# Editing a nanobody against a DUF2470 domain-containing protein

How does a binder grip a surface where small hydrophobic side chains lie among charged ones? This site on a DUF2470 domain-containing protein, a helix with neighboring strand and loop residues, poses that problem: covering the hydrophobic groups also strips water from nearby charges, which then need partners.

Target: MHDHHHTHEHGPDCGCGSGAHEHGPDCGCGEHAHEHGPDCDCGCHGHGNSVIDDALILSRSGTVRFEKPLRADSALDALVRKIQEICEAVAVDRVILGHVKALIQCEAGQAALSITRVDAPDVTVVGAWRDDAAVSECRLSLNILSVANTGARESVEALVAGLFE

Starting nanobody: QVQLQESGGGLVQPGGSLRLSCAASGSDFLNYRFGWYRQPPGKQREWVATISYYGRTTYADSVKGRFAISRDNAKNTVYLQMNDLKPEDTAVYYCNANDSSDDSWGQGTQVTVSS

Here is the predicted structure of the unmutated complex.
Amino acid sequence: MHDHHHTHEHGPDCGCGSGAHEHGPDCGCGEHAHEHGPDCDCGCHGHGNSVIDDALILSRSGTVRFEKPLRADSALDALVRKIQEICEAVAVDRVILGHVKALIQCEAGQAALSITRVDAPDVTVVGAWRDDAAVSECRLSLNILSVANTGARESVEALVAGLFE
Amino acid sequence: QVQLQESGGGLVQPGGSLRLSCAASGSDFLNYRFGWYRQPPGKQREWVATISYYGRTTYADSVKGRFAISRDNAKNTVYLQMNDLKPEDTAVYYCNANDSSDDSWGQGTQVTVSS
């Protein structure tokens, strides 16, 4: 069961029972990167936990270019390694309370990456991925959610920016 | 620098199986990407399989579904399980370890598939 809490549920049948909701960092409204489940279109105030109210939420998409063409499997390994370095900045005790997810699109096909434990990336190729295809660039979509270690926001943003340079 | 030693080669009949081992020593095993390559008689060395440092495996088309590469990080050992062997699989098999600054090879182990 996922949860995304502030002090109450939201929706047509939403009720604040005894005045407290199950906690969730999922309040996302508009441009302020709040999540509320179900998602709402406006900013939400009054997060459920003041100690961790400001979840780290970062989304970035762009092109990553290699200096020379690589085999697709090598390009994938290089990207996973760089994303793990970002995960190290987000994690507490090698665990991300949330997730880091990436979609990688290139000549070889598509691959999806999901990391919740820094040392155990889950990499899945989609469809007819060609490991030996020559890859000079990839389109990378990176999404970070963490409800812990949120004080690392600036360092994480710098690492993410460096990934796309 | 990592040092690699292959073992487990031999003579096998078509349709048979072998498991090759590659023992690694001297360096941080966890950081290496490992591969198996082979050199058939009279031909150049060709790629067979790779396992990334995080465990993702990739295979040449000629061996997909028949061969399986794996790594045991606790034993610093890489394996190649070879099933449904064919005469075309006859070759010297080499283990390779690669990171950004190191590219090390073993001495090779002979696999012969013959009636």
């Amino acid at each position: 069961m996922h949860d995304h809490h502030h002090t109450h549920e939201h929706g047509p049948d939403c009720g604040c029972g005894s005045g407290a909701h199950e906690h969730g960092p999922d309040c996302g409204c508009g441009e302020h990167a709040h999540e509320h489940g179900p998602d709402c279109d406006c900013g939400c105030h009054g997060h459920g936990n003041s100690v961790i109210d400001d979840a780290l939420i970062l989304s970035r998409s762009g092109t990553v270019r290699f200096e020379k063409p690589l085999r697709a499997d090598s390009a994938l390994d290089a990207l996973v390694r760089k994303i793990q370095e970002i995960c190290e900045a987000v994690a507490v005790d090698r665990v991300i309370l949330g997730h880091v997810k990436a979609l990688i699109q290139c000549e070889a096909g598509q691959a999806a990456l999901s990391i919740t434990r820094v040392d155990a990336p889950d990499v899945t190729v989609v469809g007819a991925w060609r490991d030996d295809a020559a890859v000079s660039e990839c389109r990378l979509s990176l999404n970070i959610l963490s409800v812990a270690n949120t004080g690392a926001r600036e360092s994480v943003e710098a690492l993410v920016a460096g990934l796309f340079e | 620098q990592v040092q690699l030693q292959e073992s487990g080669g031999g003579l096998v009949q078509p349709g048979g199986s072998l498991r090759l081992s590659c023992a690694a020593s001297g360096s941080d095993f966890l950081n290496y990407r490992f591969g198996w390559y082979r050199q058939p008689p009279g031909k150049q060395r060709e790629w067979v399989a790779t396992i990334s440092y995080y465990g993702r495996t990739t295979y040449a088309d000629s061996v997909k579904g028949r061969f399986a590469i794996s790594r045991d990080n606790a034993k610093n050992t890489v394996y190649l399980q070879m099933n449904d062997l064919k005469p075309e699989d006859t070759a010297v098999y080499y283990c390779n370890a690669n990171d950004s600054s190191d590219d090390s090879w073993g001495q090779g182990t002979q696999v012969t598939v013959s009636s």

Numbering runs sequentially along each chain, not by an antibody scheme. All structures and effects on binding here are computed predictions, not measurements. Each variant edits the parent, the best nanobody so far, and its edits are discarded unless it is favored over that parent.

## Y54->I/R56->H

Q: What does Y54->I/R56->H do in CDR2?

A: The calculation strongly disfavors it. The parent's Y54 hydrogen-bonds to target D77 and covers target V80, P121 and V123, while its R56 forms a salt bridge with target D131. The variant cannot be placed reliably, so its contacts are unknown.

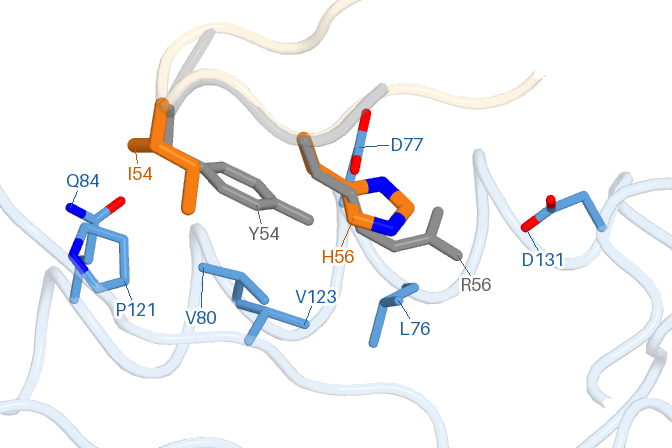
Y54->I/R56->H on the parent's pose near target D77, V80 and D131, with old side chains gray, new ones orange and target residues blue. Throughout, dashed lines are the polar contacts of just the one model drawn; only those that persist from model to model count as bonds in the text.

## S52->Y/Y53->F/Y54->K

Q: How does S52->Y/Y53->F/Y54->K fare?

A: It is heavily disfavored, with no dependable pose. The edits remove the Y53 hydroxyl, a likely partner for target Q84 and the R81 backbone, and put a charge where the binder met hydrophobic residues. Either could be costly.

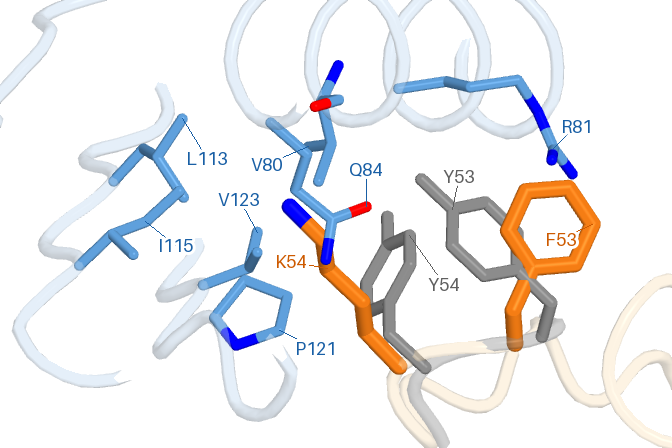
Y53->F/Y54->K on the parent's pose, near target V80, Q84 and V123.

## R33->Y/S52->D/T58->I

Q: What comes of R33->Y/S52->D/T58->I?

A: It is sharply disfavored, and its placement is uncertain. The binder gives up R33's salt bridges to target D73 and D77, and T58's hydrogen bond to target D73. Its new D52 may also repel target D77.

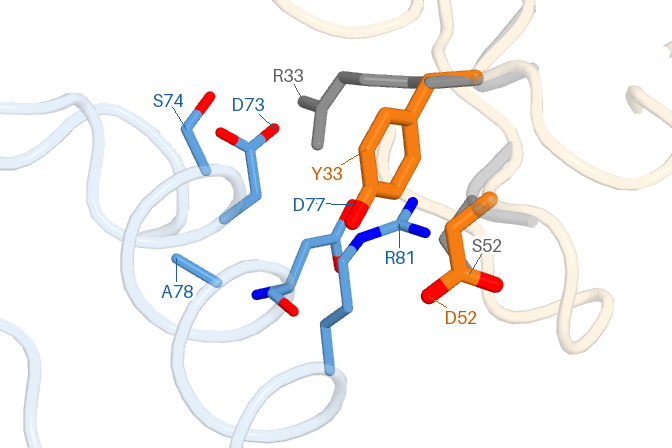
R33->Y/S52->D on the parent's pose, near target D73, S74 and D77.

## Y54->R/T58->S

Q: What about Y54->R/T58->S?

A: The calculation strongly disfavors the pair and finds no convincing pose. Arginine may be a poor substitute for a ring against target V80, P121 and V123, though the serine could also contribute.

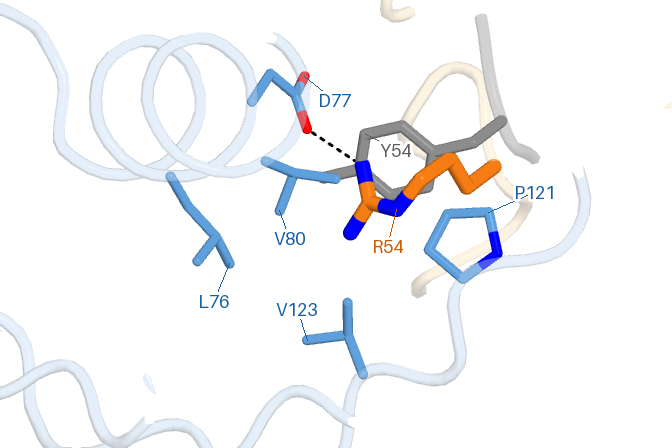
Y54->R near target V80, P121 and V123.

## N31->T/R33->L/Y53->I

Q: How does N31->T/R33->L/Y53->I compare?

A: It is favored and becomes the parent. In CDR1, L33 trades salt bridges for packing against target D73, S74 and D77, and T31 gains a backbone hydrogen bond to target R81. Binder I53 lies along target D77, V80 and R81, while binder Y54 loses target D77 and P121. Removing a positive charge near target R71 may help, but no edit is isolated.

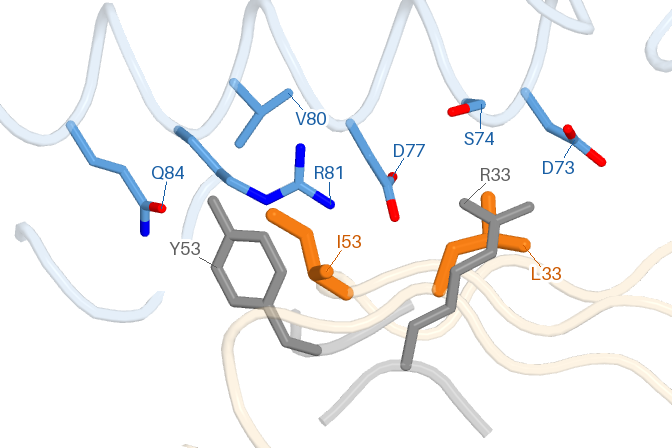
R33->L/Y53->I near target D73, D77 and R81.

## T50->H/T58->N/S100->M

Q: What follows from T50->H/T58->N/S100->M?

A: It is strongly disfavored, leaving no trustworthy pose. The parent's T58 rests against target D131, and its S100, in CDR3, touches target A78 and hydrogen-bonds to target R81. Larger side chains may crowd these spots.

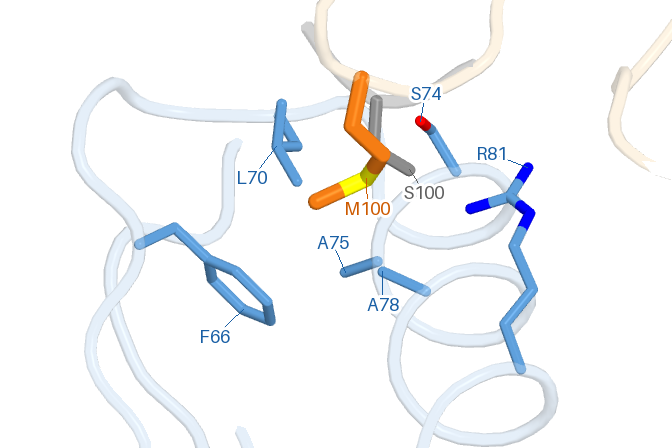
S100->M on the parent's pose, near target L70, A78 and R81.

## S52->D/D99->R/S100->T

Q: And S52->D/D99->R/S100->T?

A: The calculation disfavors it by a wide margin and cannot place it reliably. Repulsion is a plausible cause, since binder D52 would sit near target D77, and binder R99 near target R81.

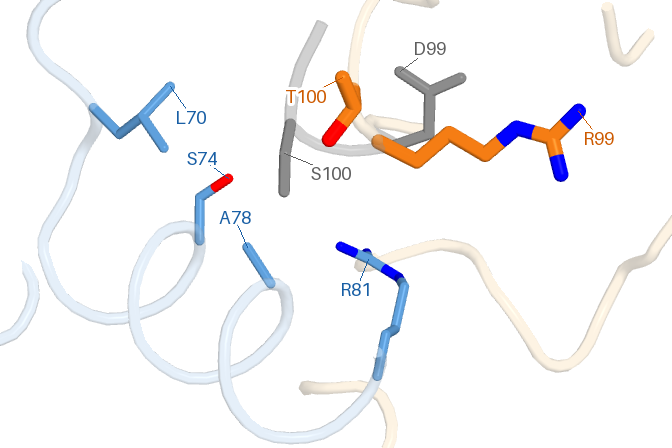
D99->R/S100->T on the parent's pose, near target A78 and R81.

## S52->Y/I53->F

Q: What does S52->Y/I53->F do?

A: The calculation favors it, and both CDR2 edits carry forward. Where serine only grazed target D77, Y52 lies against target D73, L76 and D77 and hydrogen-bonds to target D131. Binder F53 spans target V80, R81, Q84 and P121. The broader coverage apparently outweighs the loss of binder R56's salt bridge. The same two residues fared badly earlier, but alongside K54 and in a different parent.

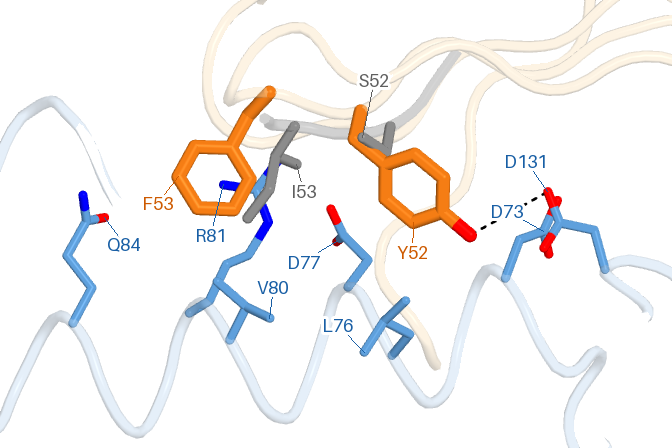
S52->Y/I53->F near target L76, V80, R81 and D131.

## Y32->W/F53->W/N96->T

Q: How is Y32->W/F53->W/N96->T judged?

A: It is heavily disfavored. Binder W53 keeps target Q84 and P121 but loses V80 and R81, perhaps because it is too bulky. The binder also loses Y32's backbone hydrogen bond to target R81 and N96's hydrogen bond to target R71.

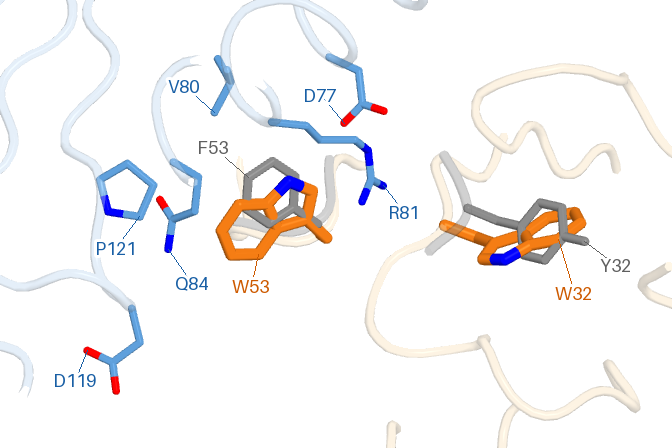
Y32->W/F53->W near target R81, Q84 and P121.

## Y54->V/N98->Y

Q: What happens with Y54->V/N98->Y?

A: It is sharply disfavored, with an unresolved pose. Valine may be too short to cover target V80, P121 and V123, and a bulky ring replaces binder N98, which hydrogen-bonds to target S74.

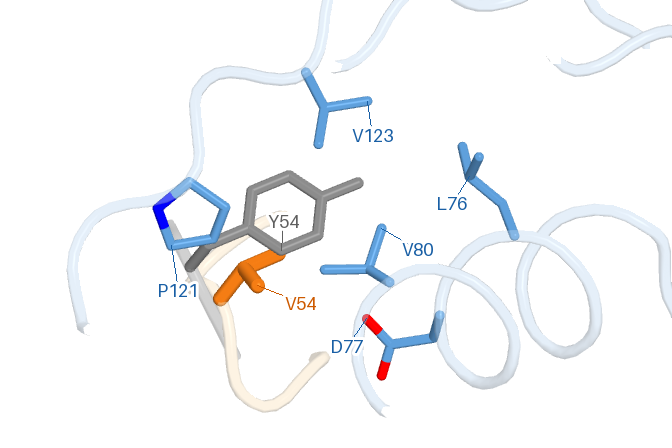
Y54->V near target V80, P121 and V123.

## L33->R/F53->P

Q: Where does L33->R/F53->P lead?

A: The calculation strongly disfavors it and settles on no clear pose. Arginine returns a charge where leucine lay against target D73 and D77. Proline removes the aromatic contact with the target helix and may distort CDR2.

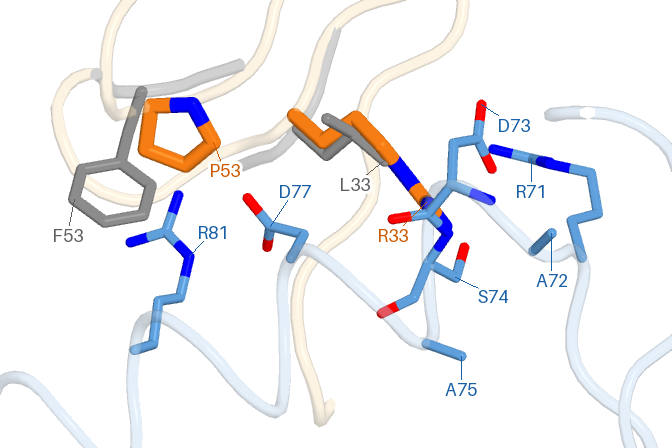
L33->R/F53->P on the parent's pose, near target R71, D73 and D77.

## L30->T/Y32->N/F53->L

Q: What is the effect of L30->T/Y32->N/F53->L?

A: It is heavily disfavored, and no reliable complex emerges. Binder L30 and Y32 hold target R81 through backbone hydrogen bonds, which new side chains could disturb by reshaping CDR1. Losing the binder's F53 ring may also matter.

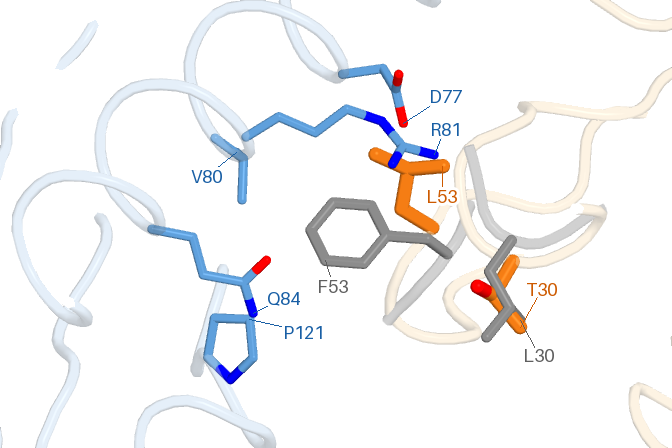
L30->T/F53->L on the parent's pose, near target V80, R81 and Q84.

## L30->I/Y52->F/D103->P

Q: How does L30->I/Y52->F/D103->P turn out?

A: It is strongly disfavored, with its placement in doubt. Phenylalanine lacks the hydroxyl that bonds to target D131, and proline cannot keep binder D103's salt bridge to target R71. Either loss could contribute.

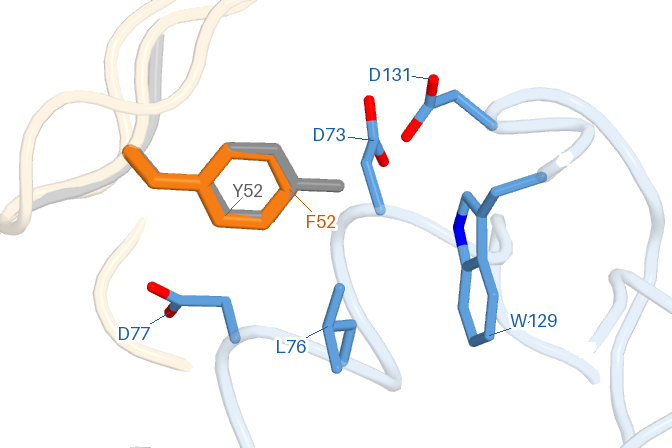
Y52->F near target L76, W129 and D131.

## D99->Q

Q: What does D99->Q do alone?

A: It is favored and joins the parent. Neither side chain at this CDR3 position touches the target steadily. Nearby, binder S101 exchanges a backbone hydrogen bond to target K68 for packing against it. These contacts do not explain the gain.

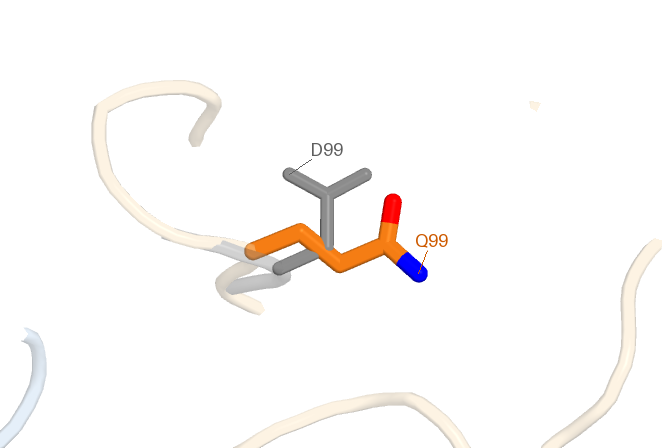
D99->Q, with no target residue close enough to draw.

## Y52->S

Q: What if Y52->S restores the starting residue?

A: The calculation strongly disfavors the reversal. Serine only brushes target D77, giving up the ring's contacts with target D73, L76 and D131, including the hydrogen bond. This single edit shows that the parent's predicted binding depends on Y52.

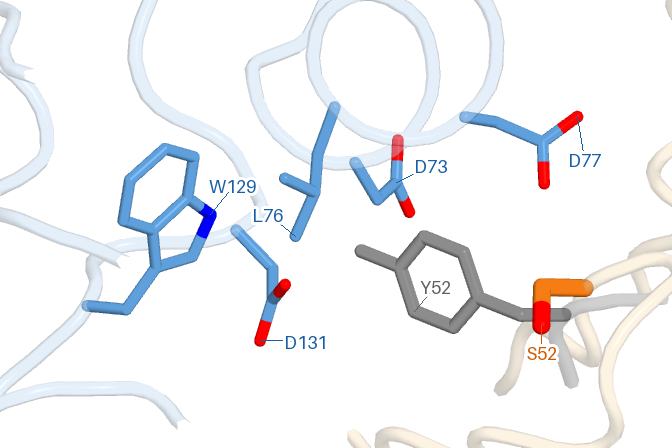
Y52->S near target D73, L76, D77 and D131.

## F53->I

Q: How does F53->I fare by itself?

A: It is sharply disfavored, with no credible pose. Although an earlier parent carried isoleucine, this one seems to need a flat ring across target V80, R81 and Q84.

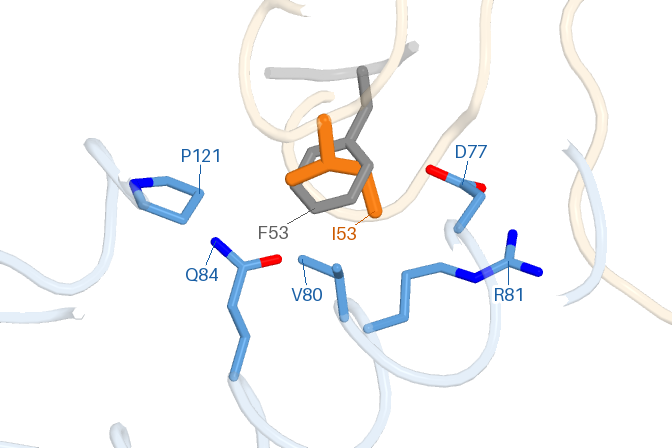
F53->I near target V80, R81 and Q84.

## T50->S/Y52->W/F53->M

Q: What results from T50->S/Y52->W/F53->M?

A: It is heavily disfavored and cannot be positioned with confidence. The parent's T50 touches and hydrogen-bonds to target D73. Serine trims that side chain, tryptophan lacks tyrosine's hydroxyl and methionine has no ring, but their effects cannot be separated.

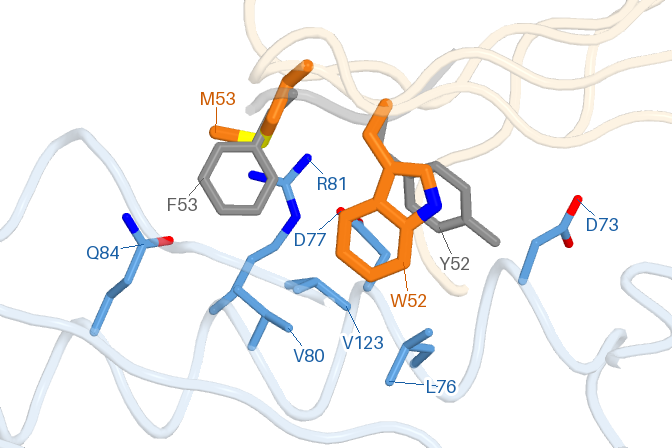
Y52->W/F53->M near target D73, L76, V80 and R81.

## The design with N31->T/R33->L/S52->Y/Y53->F/D99->Q

The best design overall is the one reached with D99->Q. The calculation strongly favors it over the start and predicts its interface with confidence.

Final nanobody: QVQLQESGGGLVQPGGSLRLSCAASGSDFLTYLFGWYRQPPGKQREWVATIYFYGRTTYADSVKGRFAISRDNAKNTVYLQMNDLKPEDTAVYYCNANQSSDDSWGQGTQVTVSS

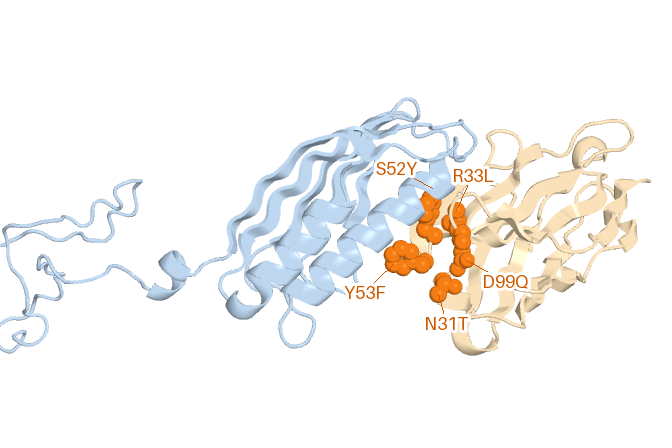
The final complex, with the target pale blue, the binder pale orange and side chains that differ from the start as orange spheres.

## What this target wants

The predictions favor three adjacent aromatic residues in CDR2. Binder Y52 covers target D73, L76 and D77 while offering a hydroxyl to target D131. Binder F53 lies across target V80, R81 and Q84, and binder Y54 covers target V80, P121 and V123. Single edits support the first two, whereas Y54 is only ever replaced alongside other edits.

Around this core, the favored binder has leucine at 33, neutral glutamine at 99 and a polar rim. Its CDR1 backbone bonds to target R81, its T50 and T58 to target D73 and D131, and its N98 to target S74. Its Y37, N96 and acidic D103 all engage target R71.

The predictions argue against shrinking binder Y52 or replacing F53 with an aliphatic residue. On the weaker evidence of combined edits, they also discourage aspartate at 52, tryptophan at 53, positively charged or small branched residues at 54, and removing the partners of target R71.